Researcher: The target is a PRD domain-containing protein from Enterococcaceae, and its site spans several helices and adjoining loops.

Target sequence: MIRQKLIVLEESGIIDAEVHNYVLAVCEYLKEKQVIKEEQEADVFLTHLAMAAARQKSGEKVNALEPFIKEQIISDPQYLHSQSLWQELSELAAIDFDDSELDYFYLHICNMLNEG

The starting template, a 76-residue helical minibinder: SKLFRKYLALVGVVYAEGVQTEEGVRAAIDMVMDPDDSPEAVEILLDIARQMAEAQRNGDEERLTEIIRDALNRVR

Modeller: Every structure here is computed, and every binding outcome is inferred from those structures rather than measured.

Researcher: Is the binder mutant Leu8→Phe/Ala16→Lys/Leu72→Val tighter or looser than the template?

Modeller: Far looser, by prediction. Phe8 reaches more of the target, while Val72 touches target Phe68. Replacing a small alanine, Lys16 pairs with target Glu101 but approaches target Arg55. Crowding or repulsion there may contribute, though no replacement is isolated.

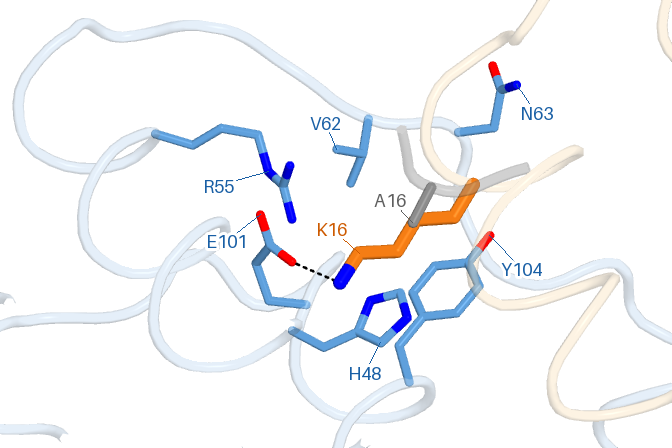
Ala16→Lys near target Arg55, Glu101 and Tyr104, with the old side chain gray, the new orange and target residues blue. These views use one predicted model apiece and draw its polar contacts as dashes; the description keeps to bonds found in a majority of the models.

Researcher: Is Arg50→Glu/Thr65→Ser harmful or helpful?

Modeller: Roughly neutral, as modelled. Position 50 makes no lasting contact. Ser65 gains a hydrogen bond to target Glu66 as binder Arg69 loses its salt bridge there, possibly an even trade.

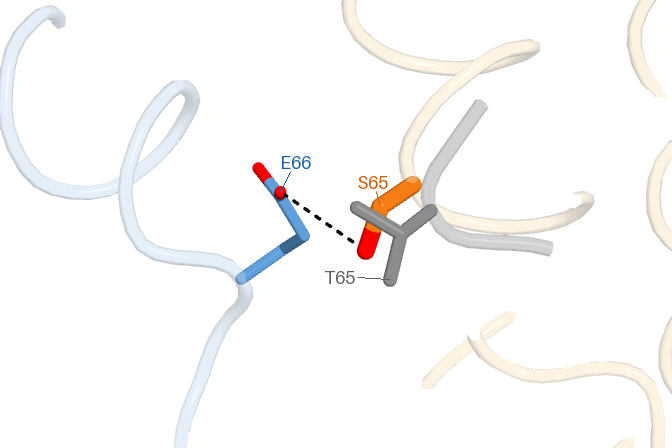
Thr65→Ser beside target Glu66.

Researcher: True or false: Ala16→Val would outperform the template.

Modeller: False; it is predicted to fall far short. Ala16, on helix 1, rests against target Tyr104, and with valine the binder cannot be placed reliably. A branched side chain probably lacks room.

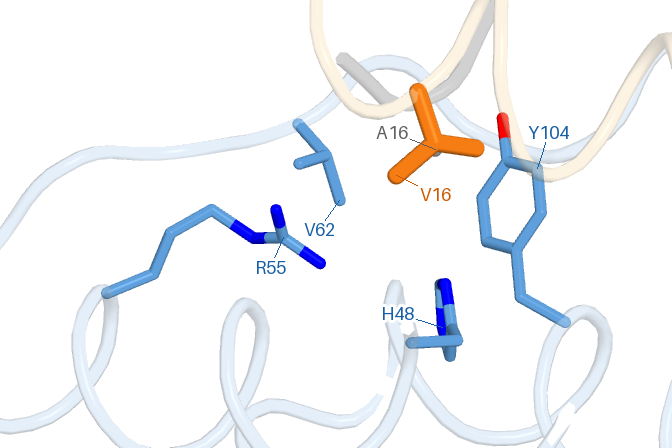
Ala16→Val among target His48, Arg55, Val62 and Tyr104.

Researcher: How would you categorise Arg5→Glu/Tyr7→Trp/Arg76→Glu?

Modeller: Strongly affinity-reducing, by prediction. Trp7 still touches target Ile69, but position 5 loses its salt bridge to target Asp76, and position 76 its hydrogen bond to target Gln72. Glutamate plausibly suits the aspartate's neighbourhood poorly.

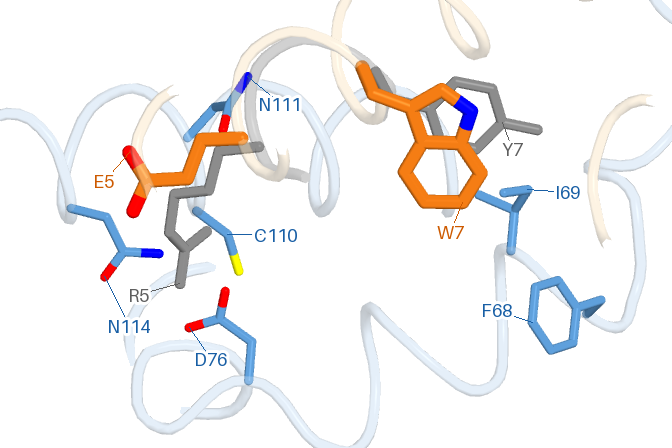
Arg5→Glu/Tyr7→Trp near target Ile69, Asp76 and Asn111.

Researcher: Does Gly12→Ala/Val19→Pro bind more tightly or loosely?

Modeller: More loosely, as computed. Ala12 adds contact with target Tyr104 and Leu107, loop residue Pro19 stays unengaged, and binder Glu17 loses its salt bridge to target Arg55. The added methyl or stiffer loop may disturb the fit.

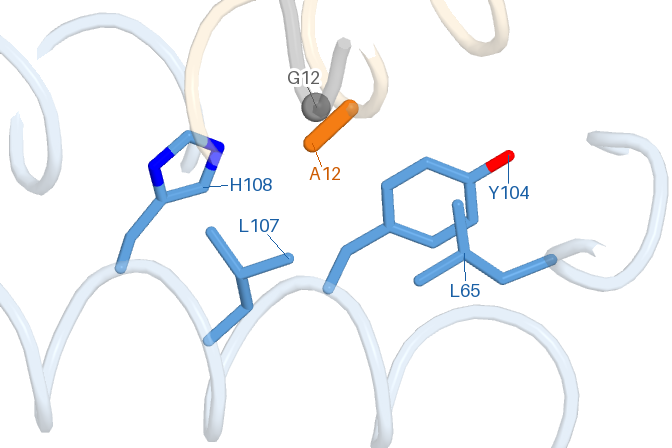
Gly12→Ala facing target Tyr104, Leu107 and His108.

Researcher: Does Ala16→Val/Thr65→Val help or harm the complex?

Modeller: The predicted harm is large, and again no reliable arrangement emerges. Thr65 only grazes target Glu66 in the template, and Val16 alone is enough for a similar failure.

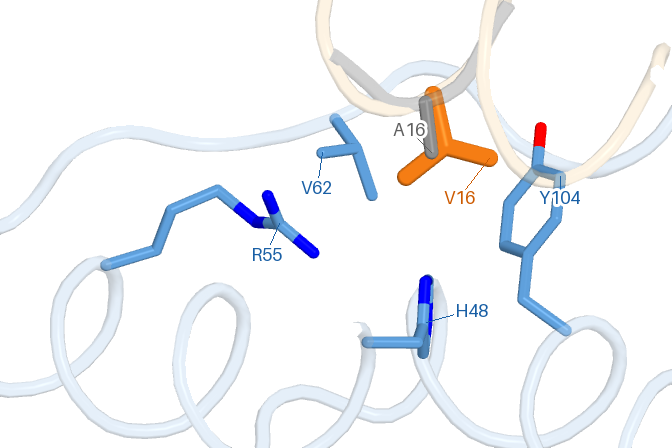
Ala16→Val beside target Val62 and Tyr104.

Researcher: Would Ala9→Val/Met31→Arg/Glu61→Leu outperform the template?

Modeller: No, it is expected to underperform. Val9 meets target Asn111, which loses its hydrogen bonds with binder Arg5, and Leu61 finds no partner. On helix 2, Arg31 gives up methionine's contact with target Val44 and nears target Lys5, suggesting repulsion.

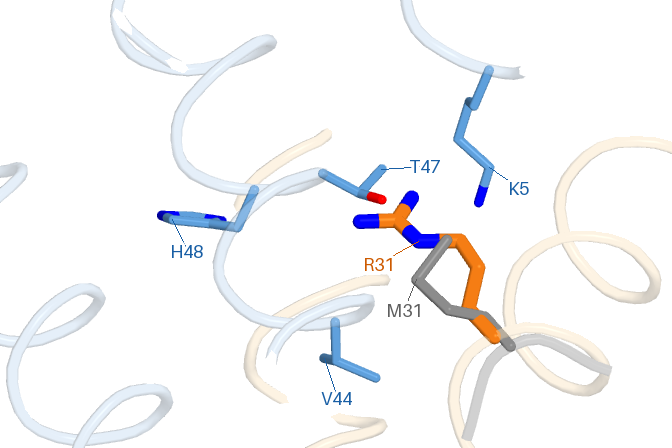
Met31→Arg near target Lys5, Val44 and Thr47.

Researcher: Which category fits Glu61→Lys/Leu72→Phe?

Modeller: Strongly affinity-enhancing, by prediction, so this becomes the template. On helix 4, Leu72 only brushes the target, whereas Phe72 lies against target Phe68, Ile69 and Gln72. Lys61 has no stable partner, so fuller packing is the likelier explanation, though neighbouring contacts also shift.

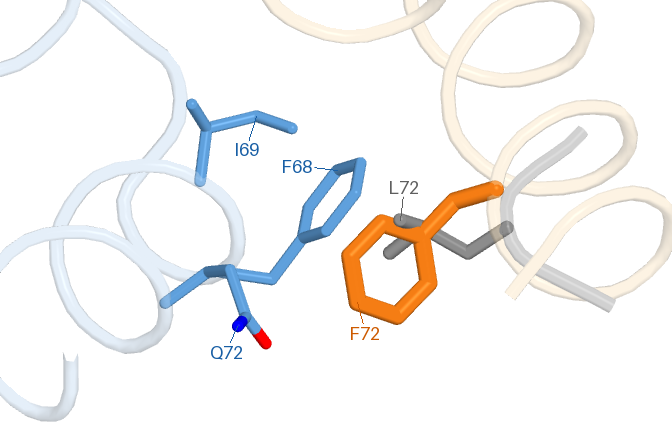
Leu72→Phe with target Phe68, Ile69 and Gln72.

Researcher: Is Met31→Leu tighter or looser than that template?

Modeller: Tighter, as modelled, and it is carried forward. Leucine keeps methionine's contacts with target Val44 and Thr47 and adds target Asp43. Its less flexible hydrophobic side chain may fit this patch more snugly.

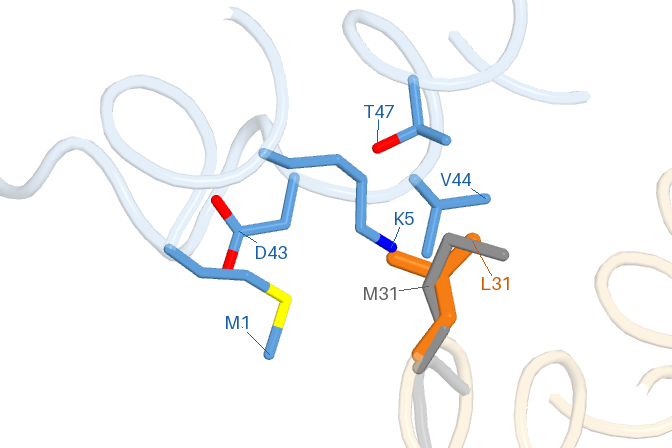
Met31→Leu beside target Asp43, Val44 and Thr47.

Researcher: Is Phe4→Leu/Leu8→Phe/Phe72→Val helpful or harmful?

Modeller: Harmful, by prediction. Position 4 loses target Gln72, Val72 retains only target Phe68, and Phe8 touches the same residues as leucine. The shrinking side chains probably leave this target helix less well covered.

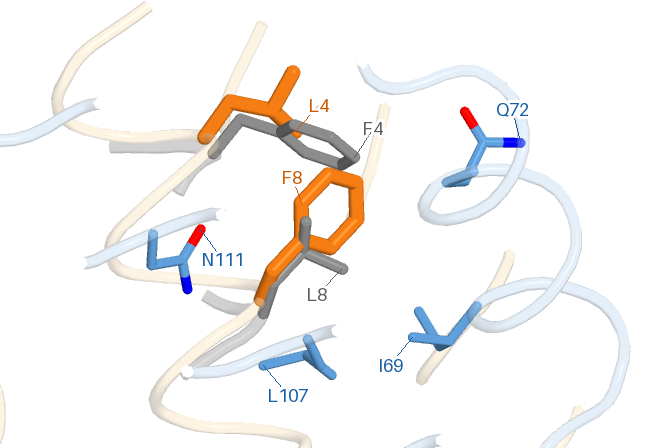
Phe4→Leu/Leu8→Phe near target Ile69, Gln72 and Leu107.

Researcher: True or false: Tyr15→Arg/Phe72→Leu/Arg76→Gln would beat the template.

Modeller: True, as computed, and all three are kept. Tyr15 leans on target Asn63 and Leu65; Arg15 hydrogen-bonds with target Asn63 and Ala64, touches target Tyr104 and forms a salt bridge with target Glu66. Gln76 hydrogen-bonds to target Gln72. Together these may outweigh position 72 losing target Ile69.

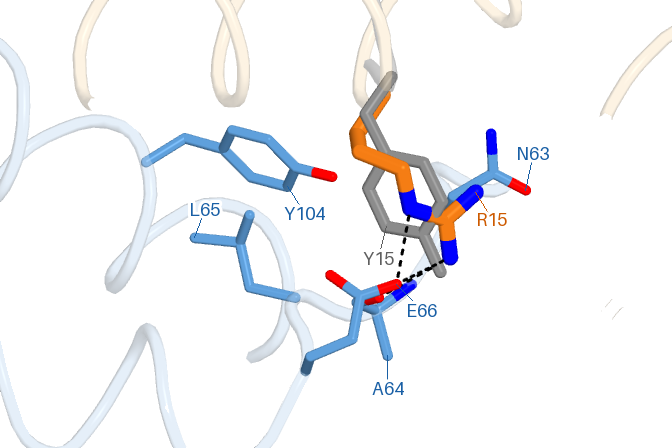
Tyr15→Arg with target Asn63, Ala64, Glu66 and Tyr104.

Researcher: How would you classify Arg57→Lys/Lys61→Glu/Asn73→Asp?

Modeller: Affinity-neutral, by prediction, so the template stands. None of these positions holds onto the target before or after, which also suggests Lys61 matters little.

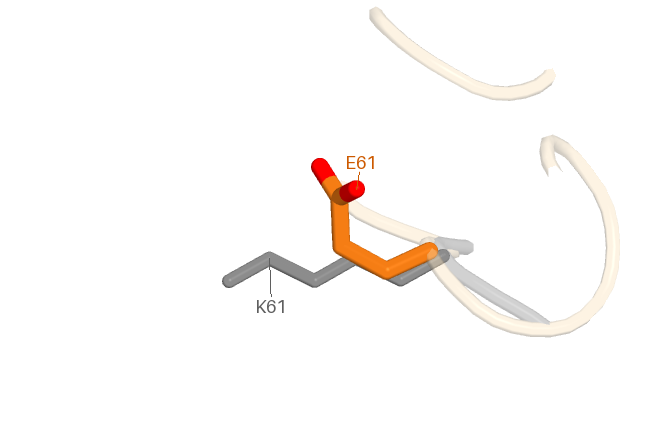
Lys61→Glu on the binder.

Researcher: Does Glu17→Ile tighten or loosen binding?

Modeller: Neither; modelled affinity about matches the template's. Isoleucine gives up the salt bridge to target Arg55 and only skims target Met51, so those contacts appear dispensable.

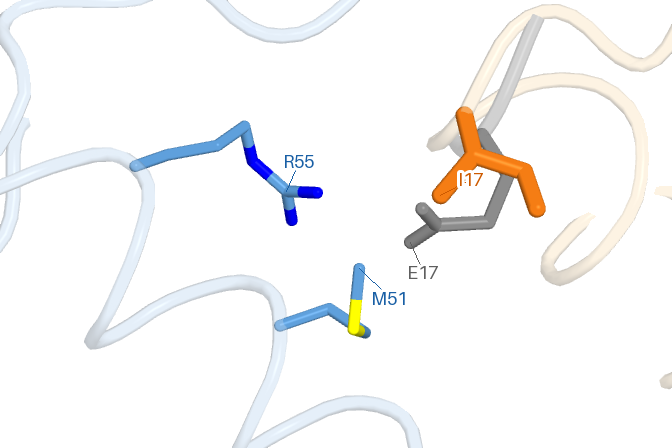
Glu17→Ile beside target Met51 and Arg55.

Researcher: Does Ala28→Val/Arg74→Glu harm or help?

Modeller: Neither, by prediction. These positions, on helices 2 and 4, have no persistent target contact in either form.

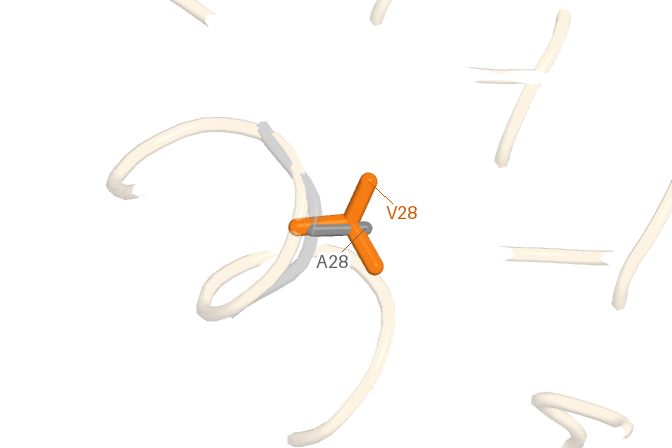
Ala28→Val on the binder.

Researcher: Would Val11→Leu outperform the template?

Modeller: No, they are expected to tie. Valine grazes target Leu65, while leucine reaches target Ile69. Binder Tyr7 and Leu8 lose that same residue, so packing seems merely redistributed.

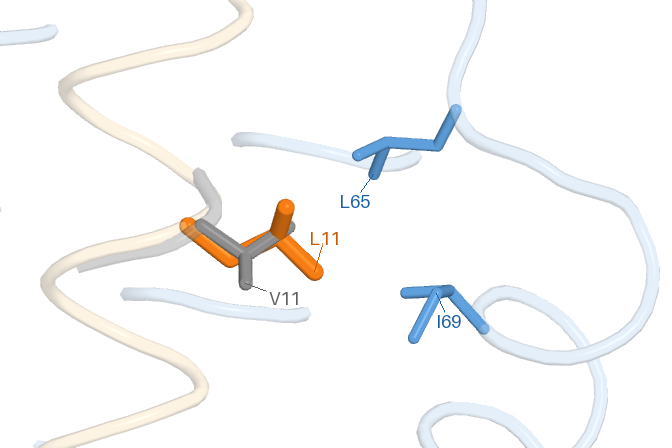
Val11→Leu near target Leu65 and Ile69.

Researcher: Categorise Arg5→Thr/Ala9→Tyr/Leu72→Asn.

Modeller: Affinity-reducing, as computed. Tyr9 adds hydrogen bonds to target Met112 and Glu115, and Asn72 to target Gln72. However, the salt bridge to target Asp76 disappears, as does packing by binder Phe4 and Leu8. The new bonds apparently cannot compensate.

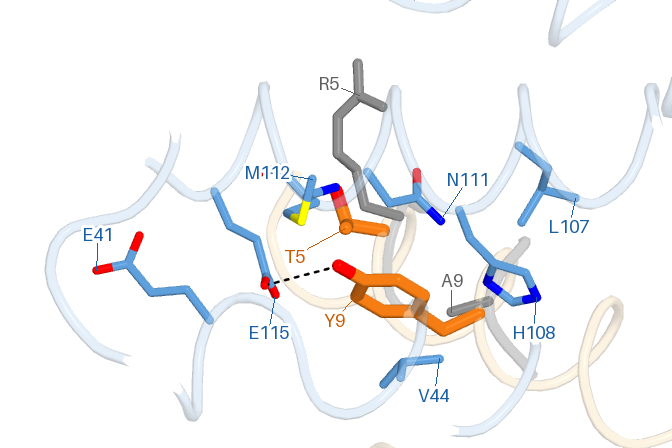
Arg5→Thr/Ala9→Tyr near target His108, Asn111, Met112 and Glu115.

Researcher: Is Val13→Leu/Gly18→Leu tighter or looser?

Modeller: Neither, by prediction. Leu13 sits more fully against target Val44 and His108, while position 18 still only brushes target Asn63. Binder Arg15 loses hold of that asparagine, perhaps cancelling any gain.

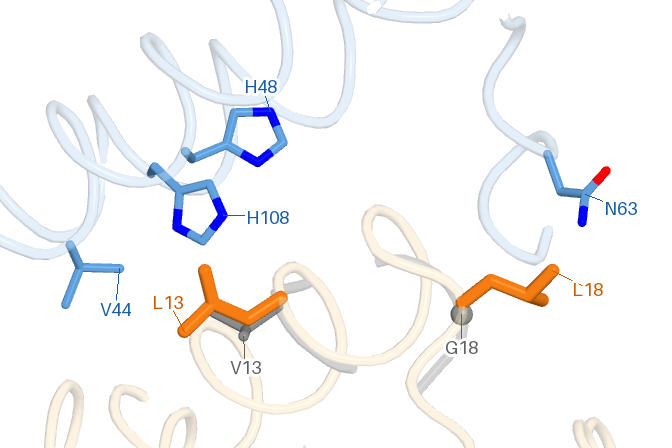
Val13→Leu/Gly18→Leu with target Val44, Asn63 and His108.

Researcher: Is Arg5→Ala/Leu8→Val harmful or helpful?

Modeller: Harmful, as modelled. Ala5 keeps the backbone hydrogen bond to target Asn111 but loses arginine's side-chain bonds to target Asp76 and Asn111. Val8 keeps target Leu107 but loses target Ile69. Either shortening could be responsible.

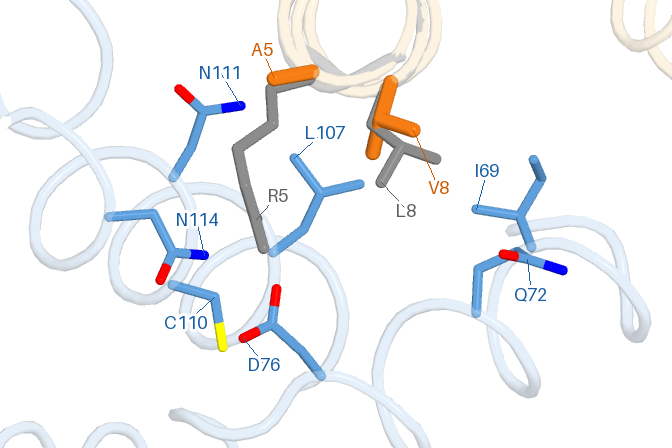
Arg5→Ala/Leu8→Val near target Ile69, Asp76, Leu107 and Asn111.

Researcher: True or false: Gly18→His/Leu72→Tyr would outperform the template.

Modeller: False; the prediction is a tie. His18 gains a hydrogen bond to target Asn63, but binder Gln76 loses its own to target Gln72. Tyr72, like leucine, contacts target Phe68 and Gln72.

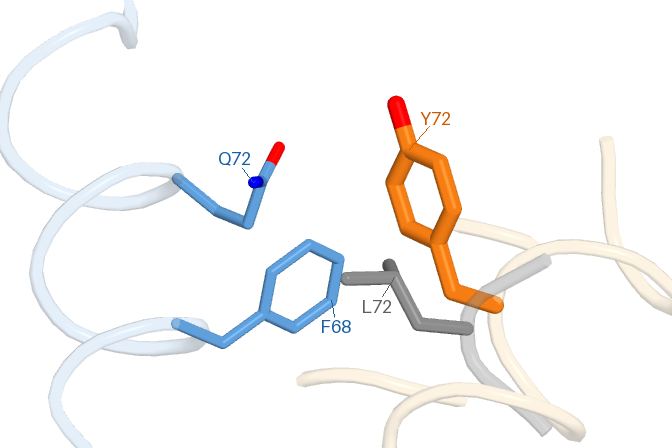
Leu72→Tyr beside target Phe68 and Gln72.

Researcher: Which design is best overall?

Modeller: The template carrying Tyr15→Arg/Met31→Leu/Glu61→Lys/Arg76→Gln. Its interface is confidently modelled, and it is predicted to bind far better than the start.

Its sequence: SKLFRKYLALVGVVRAEGVQTEEGVRAAIDLVMDPDDSPEAVEILLDIARQMAEAQRNGDKERLTEIIRDALNRVQ

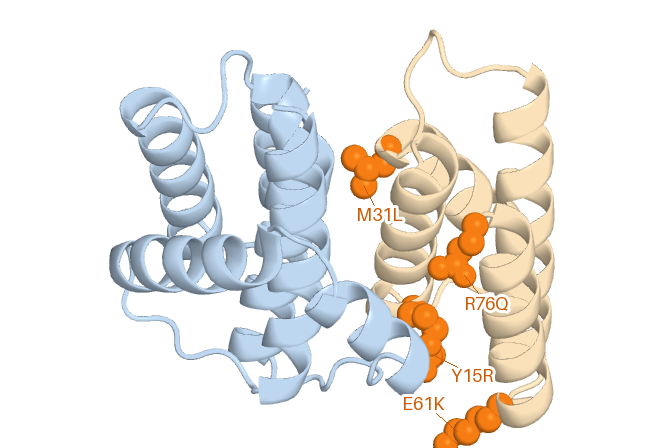
The final complex, with the target pale blue, the binder pale orange and side chains that differ from the start as orange spheres.

Researcher: What does this target want from a binder?

Modeller: On helix 1, the predictions favor Arg5 facing target Asp76 and Asn111, Arg15 along the loop bearing target Glu66, and hydrophobic Phe4, Tyr7 and Leu8 around target Ile69 and Gln72. On helix 2 they favor Leu31 against target Val44 and Thr47. Binder position 72 suits leucine or an aromatic ring against target Phe68, with binder Gln76 hydrogen-bonding nearby.

They disfavor enlarging binder Ala16 and possibly Gly12, removing Arg5, placing a positive charge at 31, or putting valine or asparagine at 72. Only the preferences for Ala16 and Leu31 rest on single replacements; the others are inferred from combined mutants and their contacts.